Shaping a minibinder against a Halobacillus N-acetyltransferase

A proline flanked by a tyrosine and a phenylalanine marks this site on a Halobacillus N-acetyltransferase. It lies in a loop, and an 80-residue minibinder meets that loop and the neighboring strands with its first and fourth helices. Read every binding effect here as a prediction, since structures and outcomes alike are computed rather than measured.

Target sequence: MKYNIRKAKAADAEEIAKVSTSSWKSTYENILPDSFLSSLDPRNKRSKWEEFIVEEAENFVYVVETMDGEVVGFCHGGLERTRNYPFRGELYAIYFYKEVQGDGLGQKLLEVLARKLQSEGIQSMLVWVLEENPYRRFYETLGGAVLDEKQITIDGYELTEVAYGWTDVSVMINN

Starting binder: SVFAALIDDFYEAMRKSGIKDPRLRRLAREVEDAERLSRRQKERLLEEIERYAEENASDRRARFYALYLAEIIKSLLKQQ

Structure prediction before any mutation:
Amino acid sequence: MKYNIRKAKAADAEEIAKVSTSSWKSTYENILPDSFLSSLDPRNKRSKWEEFIVEEAENFVYVVETMDGEVVGFCHGGLERTRNYPFRGELYAIYFYKEVQGDGLGQKLLEVLARKLQSEGIQSMLVWVLEENPYRRFYETLGGAVLDEKQITIDGYELTEVAYGWTDVSVMINN
Amino acid sequence: SVFAALIDDFYEAMRKSGIKDPRLRRLAREVEDAERLSRRQKERLLEEIERYAEENASDRRARFYALYLAEIIKSLLKQQ
Repeated sequence: MKYNIRKAKAADAEEIAKVSTSSWKSTYENILPDSFLSSLDPRNKRSKWEEFIVEEAENFVYVVETMDGEVVGFCHGGLERTRNYPFRGELYAIYFYKEVQGDGLGQKLLEVLARKLQSEGIQSMLVWVLEENPYRRFYETLGGAVLDEKQITIDGYELTEVAYGWTDVSVMINN
Repeated sequence: SVFAALIDDFYEAMRKSGIKDPRLRRLAREVEDAERLSRRQKERLLEEIERYAEENASDRRARFYALYLAEIIKSLLKQQ
């Protein structure tokens, strides 16, 4: 199946929220409690995604769509949020419906994000990912270096996040 | 230049964090000049930076800044 990658529009907000919720449930089904995952409702996130998408200076949002125009994946990046790290950019989220995972779309989406970061004068990027996320090796295959670990709490459960970093995002572009 | 920007970002983050470790500062100064170093000198500097990170494993922030410097050196080594 062929896909198109483009900048998100405000009208994509509902579909992005659905992809995000679906991907959380499928990715974390053996990591986070079923009760927490069942409570996730994409309708509660639509307006927030609309806000992110229209705030283009602070939010870089790209979608993967089928040739019929259905959104099946997205990424969300911007400036590193804590300002406590020398990495200027950050990948906040990247998710796909389970059915399209493994088609190389993650690399293609991050290539688009990397080009956007460079156009803003940003050469470095950081991402935090759950240690138990089964797909985190994806970042290693793109040349990300493991730099840190921290504890977080989701719905009362303590989990570990791992930081991957790139001092040169251009490594994602050279396919 | 990408190299100059990475160095500026390092010093900005270090300044904000308040880290004053003289050894980390010396390593950063050596990395600043690393484009002029031979391959062997870069490899030696990388080993020294990585040793610092190992010796300071319990100080997450200092360790993180050292690993950032190491990645800069690794990037320069790939260009050779």

Each variant adds one mutation to the running best, initially the starting binder, and is compared with it.

The first variant has isoleucine in place of the binder's Phe64, in helix 4, where the ring lies against target Tyr85, Pro86, Phe87, Leu126, Leu147 and Asp148. This mutation is expected to improve binding and is carried forward. Isoleucine keeps Tyr85, Phe87 and Asp148, while binder Arg63 gains a salt bridge to Asp148 and binder Tyr65 reaches Tyr85. A smaller hydrophobic side chain may let its neighbors settle closer.

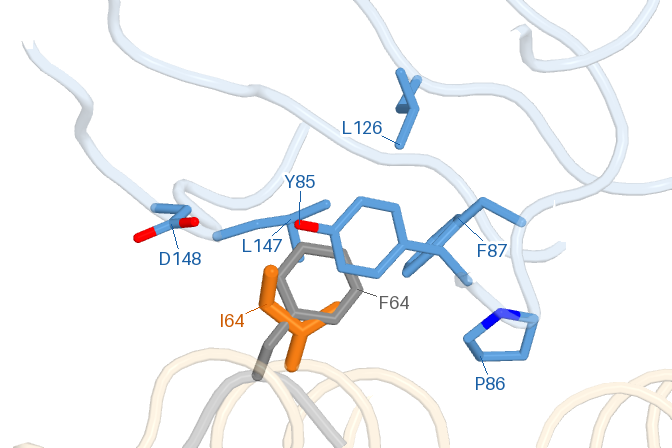
Isoleucine (orange, new) in place of Phe64 (gray, old), with target residues in blue, including Tyr85, Phe87 and Asp148. Each close-up shows one of several predicted models, with close polar atoms joined by dashes; only those that persist from model to model count as bonds in the text.

Next door, binder Tyr65 rests on target Tyr85 and Pro86 and hydrogen-bonds to the Asn84 backbone. With glutamate in its place, the binder loses predicted affinity, so tyrosine stays. Glutamate only grazes Pro86, and binder Asp9 loses its salt bridge to target Arg88. A carboxylate is probably a poor cover for the proline ring.

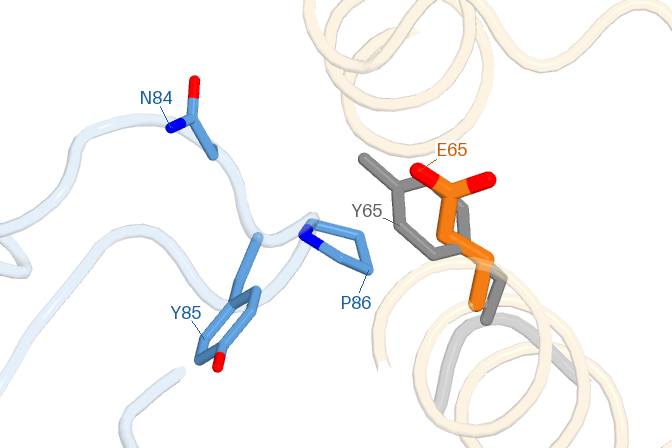
Glutamate in place of Tyr65, with target Asn84, Tyr85 and Pro86.

In helix 1, glutamate goes in place of binder Leu6, which contacts target Thr167. Modeled binding deteriorates sharply, and the mutation is dropped. The complex has no reliable predicted arrangement, so new contacts cannot be described. Burying a charge where leucine sat is a plausible cause.

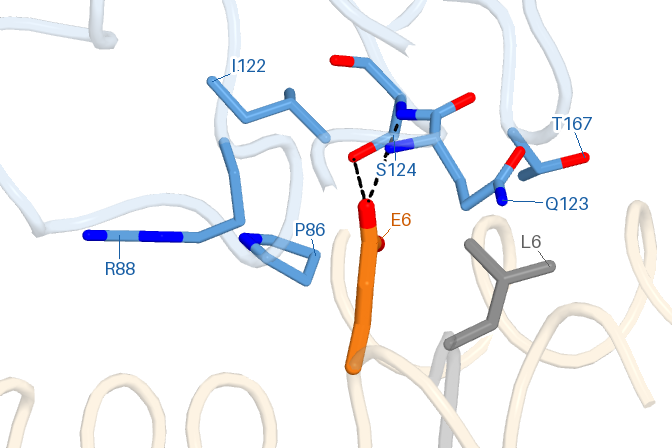
Glutamate in place of Leu6, with target residues including Gln123, Ser124 and Thr167.

Another variant has histidine in place of binder Tyr65, the residue touching the target loop from Asn84 to Pro86. It is predicted to be affinity-enhancing and becomes the running best. Histidine stays on Pro86 without the hydrogen bond, and binder Arg61 reaches Asn84. Glutamate produces that Arg61 contact too, so the likelier distinction is a compact, largely neutral ring against the proline.

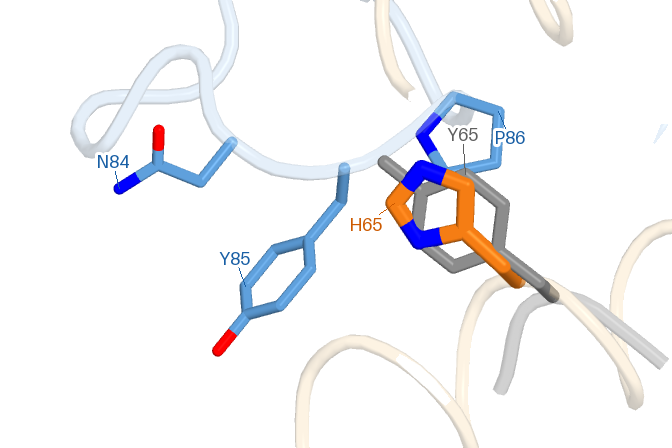
Histidine in place of Tyr65, with target Asn84, Tyr85 and Pro86.

Phenylalanine in place of binder Tyr68 removes the hydroxyl from a helix 4 ring that sits against target Pro86, Phe87 and Thr167. This is expected to leave binding about as it is, and tyrosine is retained. The same partners remain, with some reshuffling elsewhere, suggesting that the ring does the work.

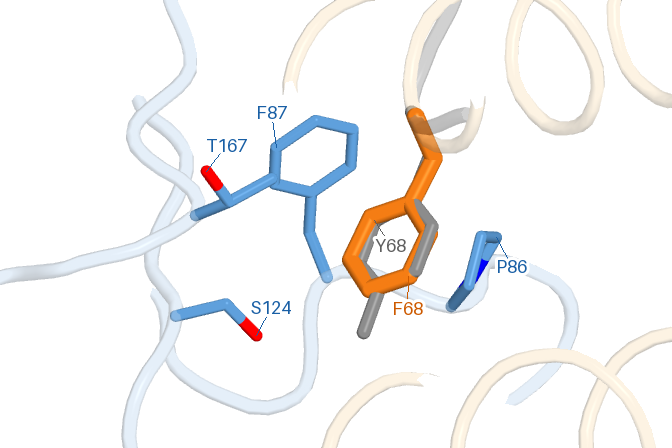
Phenylalanine in place of Tyr68, with target Pro86, Phe87, Ser124 and Thr167.

Farther along helix 4, binder Glu71 touches target Ala145 and Thr167. The variant with glutamine in its place loses computed affinity and is set aside. Glutamine keeps both partners and even adds a hydrogen bond to the backbone of target Gly165. The contacts don't explain the loss, though the missing negative charge may matter.

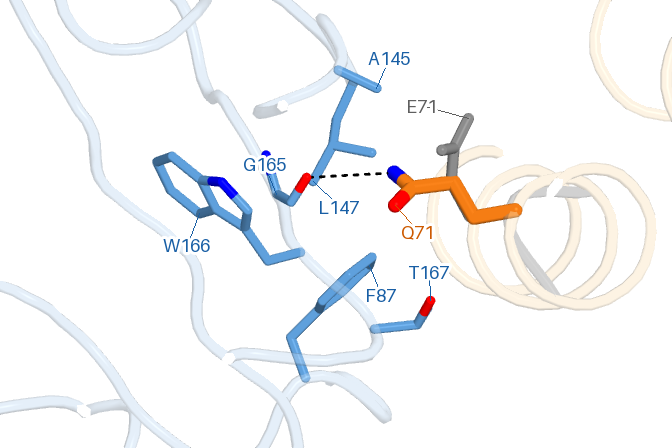
Glutamine in place of Glu71, with target residues including Ala145, Gly165 and Thr167.

Back in helix 1, tyrosine goes in place of binder Ala13, whose methyl group meets target Tyr85 and Pro86. Predicted binding falls steeply, so alanine stays. Tyrosine keeps those partners and also reaches target Arg83 and Arg88. Despite the added contacts, it probably crowds a spot where the helix needs to approach the loop closely.

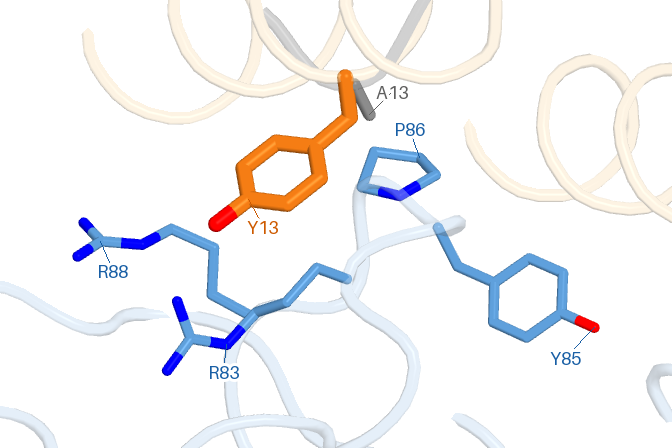
Tyrosine in place of Ala13, with target Arg83, Tyr85, Pro86 and Arg88.

One turn on, arginine in place of binder Lys16 changes a residue that only brushes target Arg83 and Asn84. The variant is modeled as affinity-enhancing and is carried forward. Arginine's own contact is just as light in this model, but binder Ser17 now meets Asn84 and binder Arg61 meets Tyr85. The benefit may come from a snugger fit along the loop.

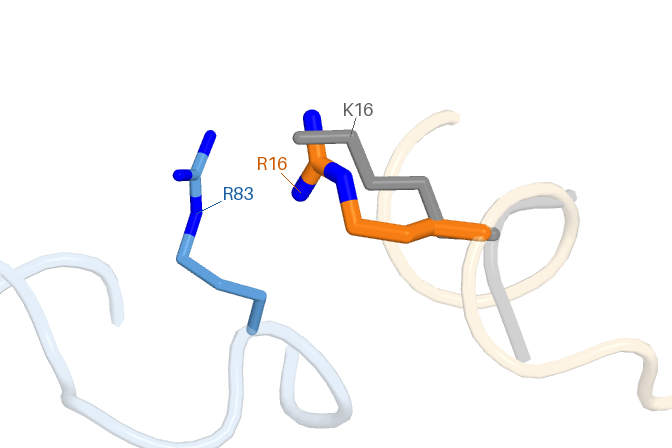
Arginine in place of Lys16, with target Arg83.

With Arg16 present, glutamine again goes in place of binder Glu71, which still touches target Ala145 and Thr167. The mutation is expected to weaken binding and is not kept. The Gly165 hydrogen bond reappears, while binder Arg61 slips off Tyr85. Evidently an extra hydrogen bond does not guarantee a better prediction.

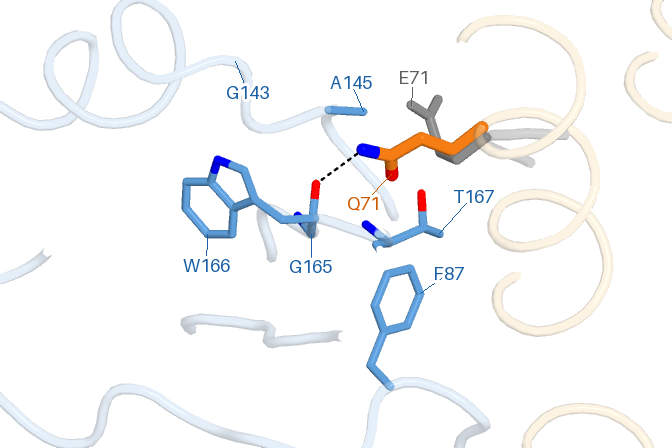
Glutamine in place of Glu71, with target residues including Phe87, Ala145, Gly165 and Thr167.

Binder Arg63, in helix 4, forms a salt bridge with Asp148 on a target strand. With tyrosine in its place, the binder loses a great deal of predicted affinity, and arginine stays. Tyrosine makes only glancing contact with Leu147, while binder Arg60 leaves target Trp128 and binder Arg61 leaves Tyr85. Losing the charge pair and disturbing the neighbors probably both contribute.

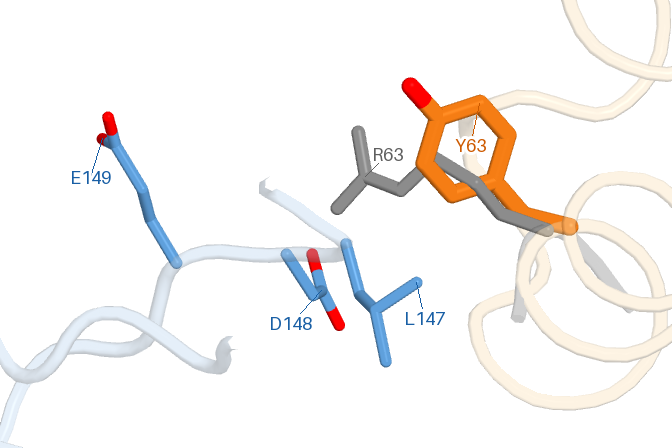
Tyrosine in place of Arg63, with target Leu147, Asp148 and Glu149.

Isoleucine in place of binder Leu67 rearranges the helix 4 side chain lying on target Leu147. Modeled binding remains comparable, and the running best keeps leucine. Isoleucine covers the same partner, so this hydrophobic contact seems to tolerate either shape.

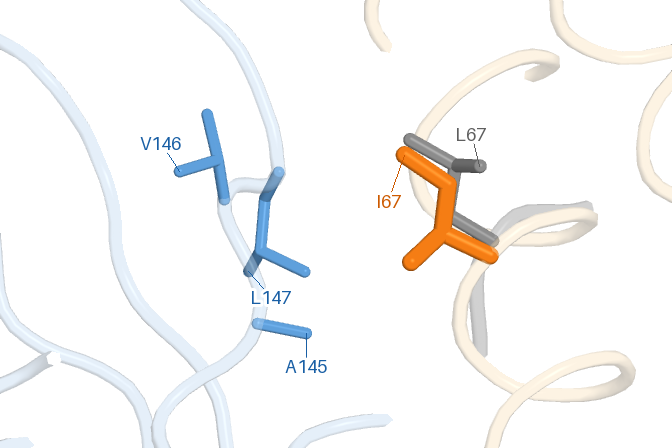
Isoleucine in place of Leu67, with target Ala145, Val146 and Leu147.

Next comes leucine in place of binder Arg63, the salt-bridge partner of target Asp148. This variant is predicted to be affinity-lowering and is discarded. Leucine touches Asp148 but cannot pair with its charge. The drop is smaller than with tyrosine, and together they suggest that a positive side chain suits this position.

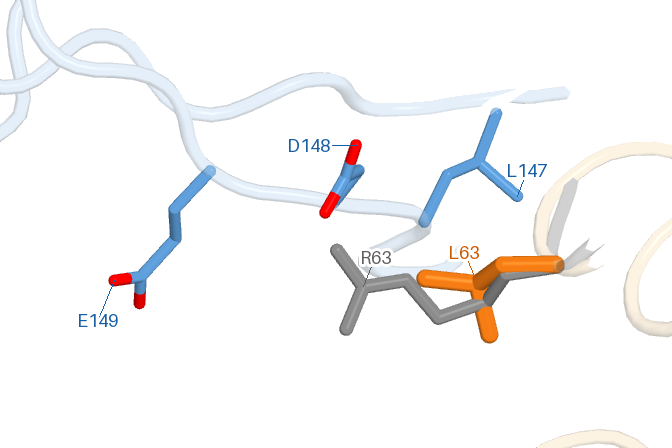
Leucine in place of Arg63, with target Leu147, Asp148 and Glu149.

Proline in place of binder Glu71 alters the residue facing target Ala145 and Thr167. It is expected to weaken binding, so glutamate stays. Proline keeps only Thr167, although binder Tyr68 gains a backbone hydrogen bond to that threonine. Like glutamine, proline removes the charge, and it may also strain the helix.

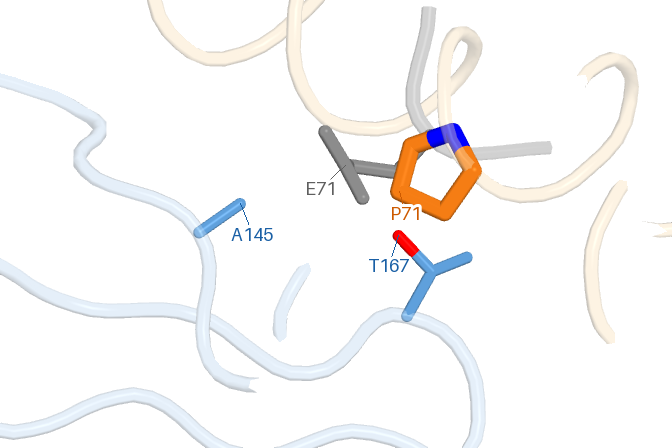
Proline in place of Glu71, with target Ala145 and Thr167.

At the start of helix 1, binder Val2 rests on target Gln123. The variant with leucine in its place gains predicted affinity and becomes the running best. Leucine holds Gln123 and also reaches target Asp168, so its extra length probably covers surface that valine leaves open.

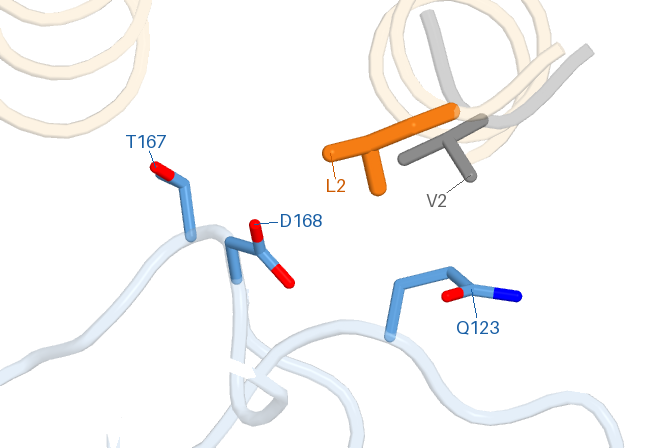
Leucine in place of Val2, with target Gln123, Thr167 and Asp168.

On this background, phenylalanine again goes in place of binder Tyr68, against target Pro86, Phe87 and Thr167. Computed binding is little changed, and tyrosine is retained. The ring keeps its partners, though binder Phe10 loses touch with Pro86. Once more the hydroxyl looks dispensable.

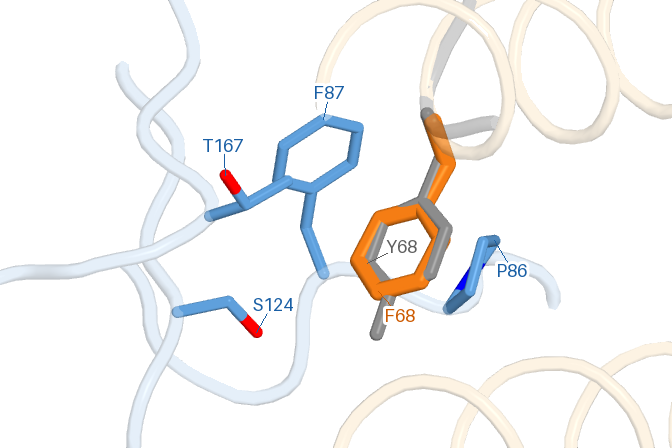
Phenylalanine in place of Tyr68, with target Pro86, Phe87, Ser124 and Thr167.

The overall best has leucine in place of Val2, arginine in place of Lys16, isoleucine in place of Phe64 and histidine in place of Tyr65. It is predicted to bind far better than the starting binder, with a confidently modeled interface. In that model, binder Arg16 hydrogen-bonds to the backbone of target Arg83 and Tyr85.

Final binder: SLFAALIDDFYEAMRRSGIKDPRLRRLAREVEDAERLSRRQKERLLEEIERYAEENASDRRARIHALYLAEIIKSLLKQQ

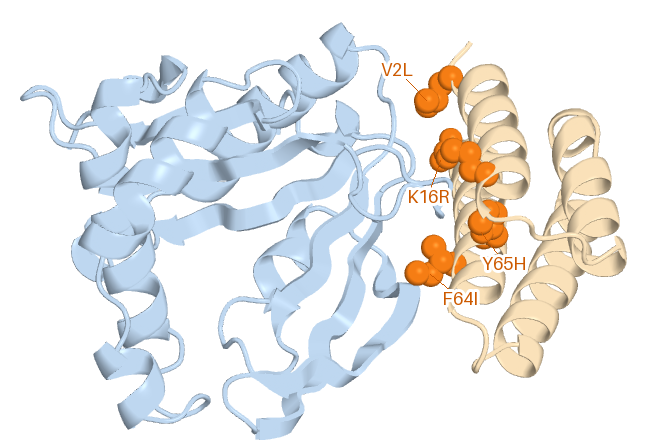
The whole final complex, with the target pale blue, the binder pale orange and side chains that differ from the start as orange spheres.

For this target, the predictions favor close, mostly nonpolar cover of the loop from Tyr85 to Phe87. On the binder, that means a small residue at position 13, isoleucine over phenylalanine at 64, histidine at 65 and either tyrosine or phenylalanine at 68, with arginine at 16 beside the loop backbone. Leucines at 2 and 6 suit the patch around target Gln123, Thr167 and Asp168, and either leucine or isoleucine at 67 suits target Leu147. Target Asp148 favors positive partners, supplied by binder Arg63 and by Arg60, which is not varied here. Glutamate remains the preferred residue tried at 71, for reasons the contacts leave unclear.

The predictions argue most strongly against glutamate at binder position 6 and tyrosine at 13 or 63. They also disfavor glutamate at 65, leucine at 63, and glutamine or proline at 71.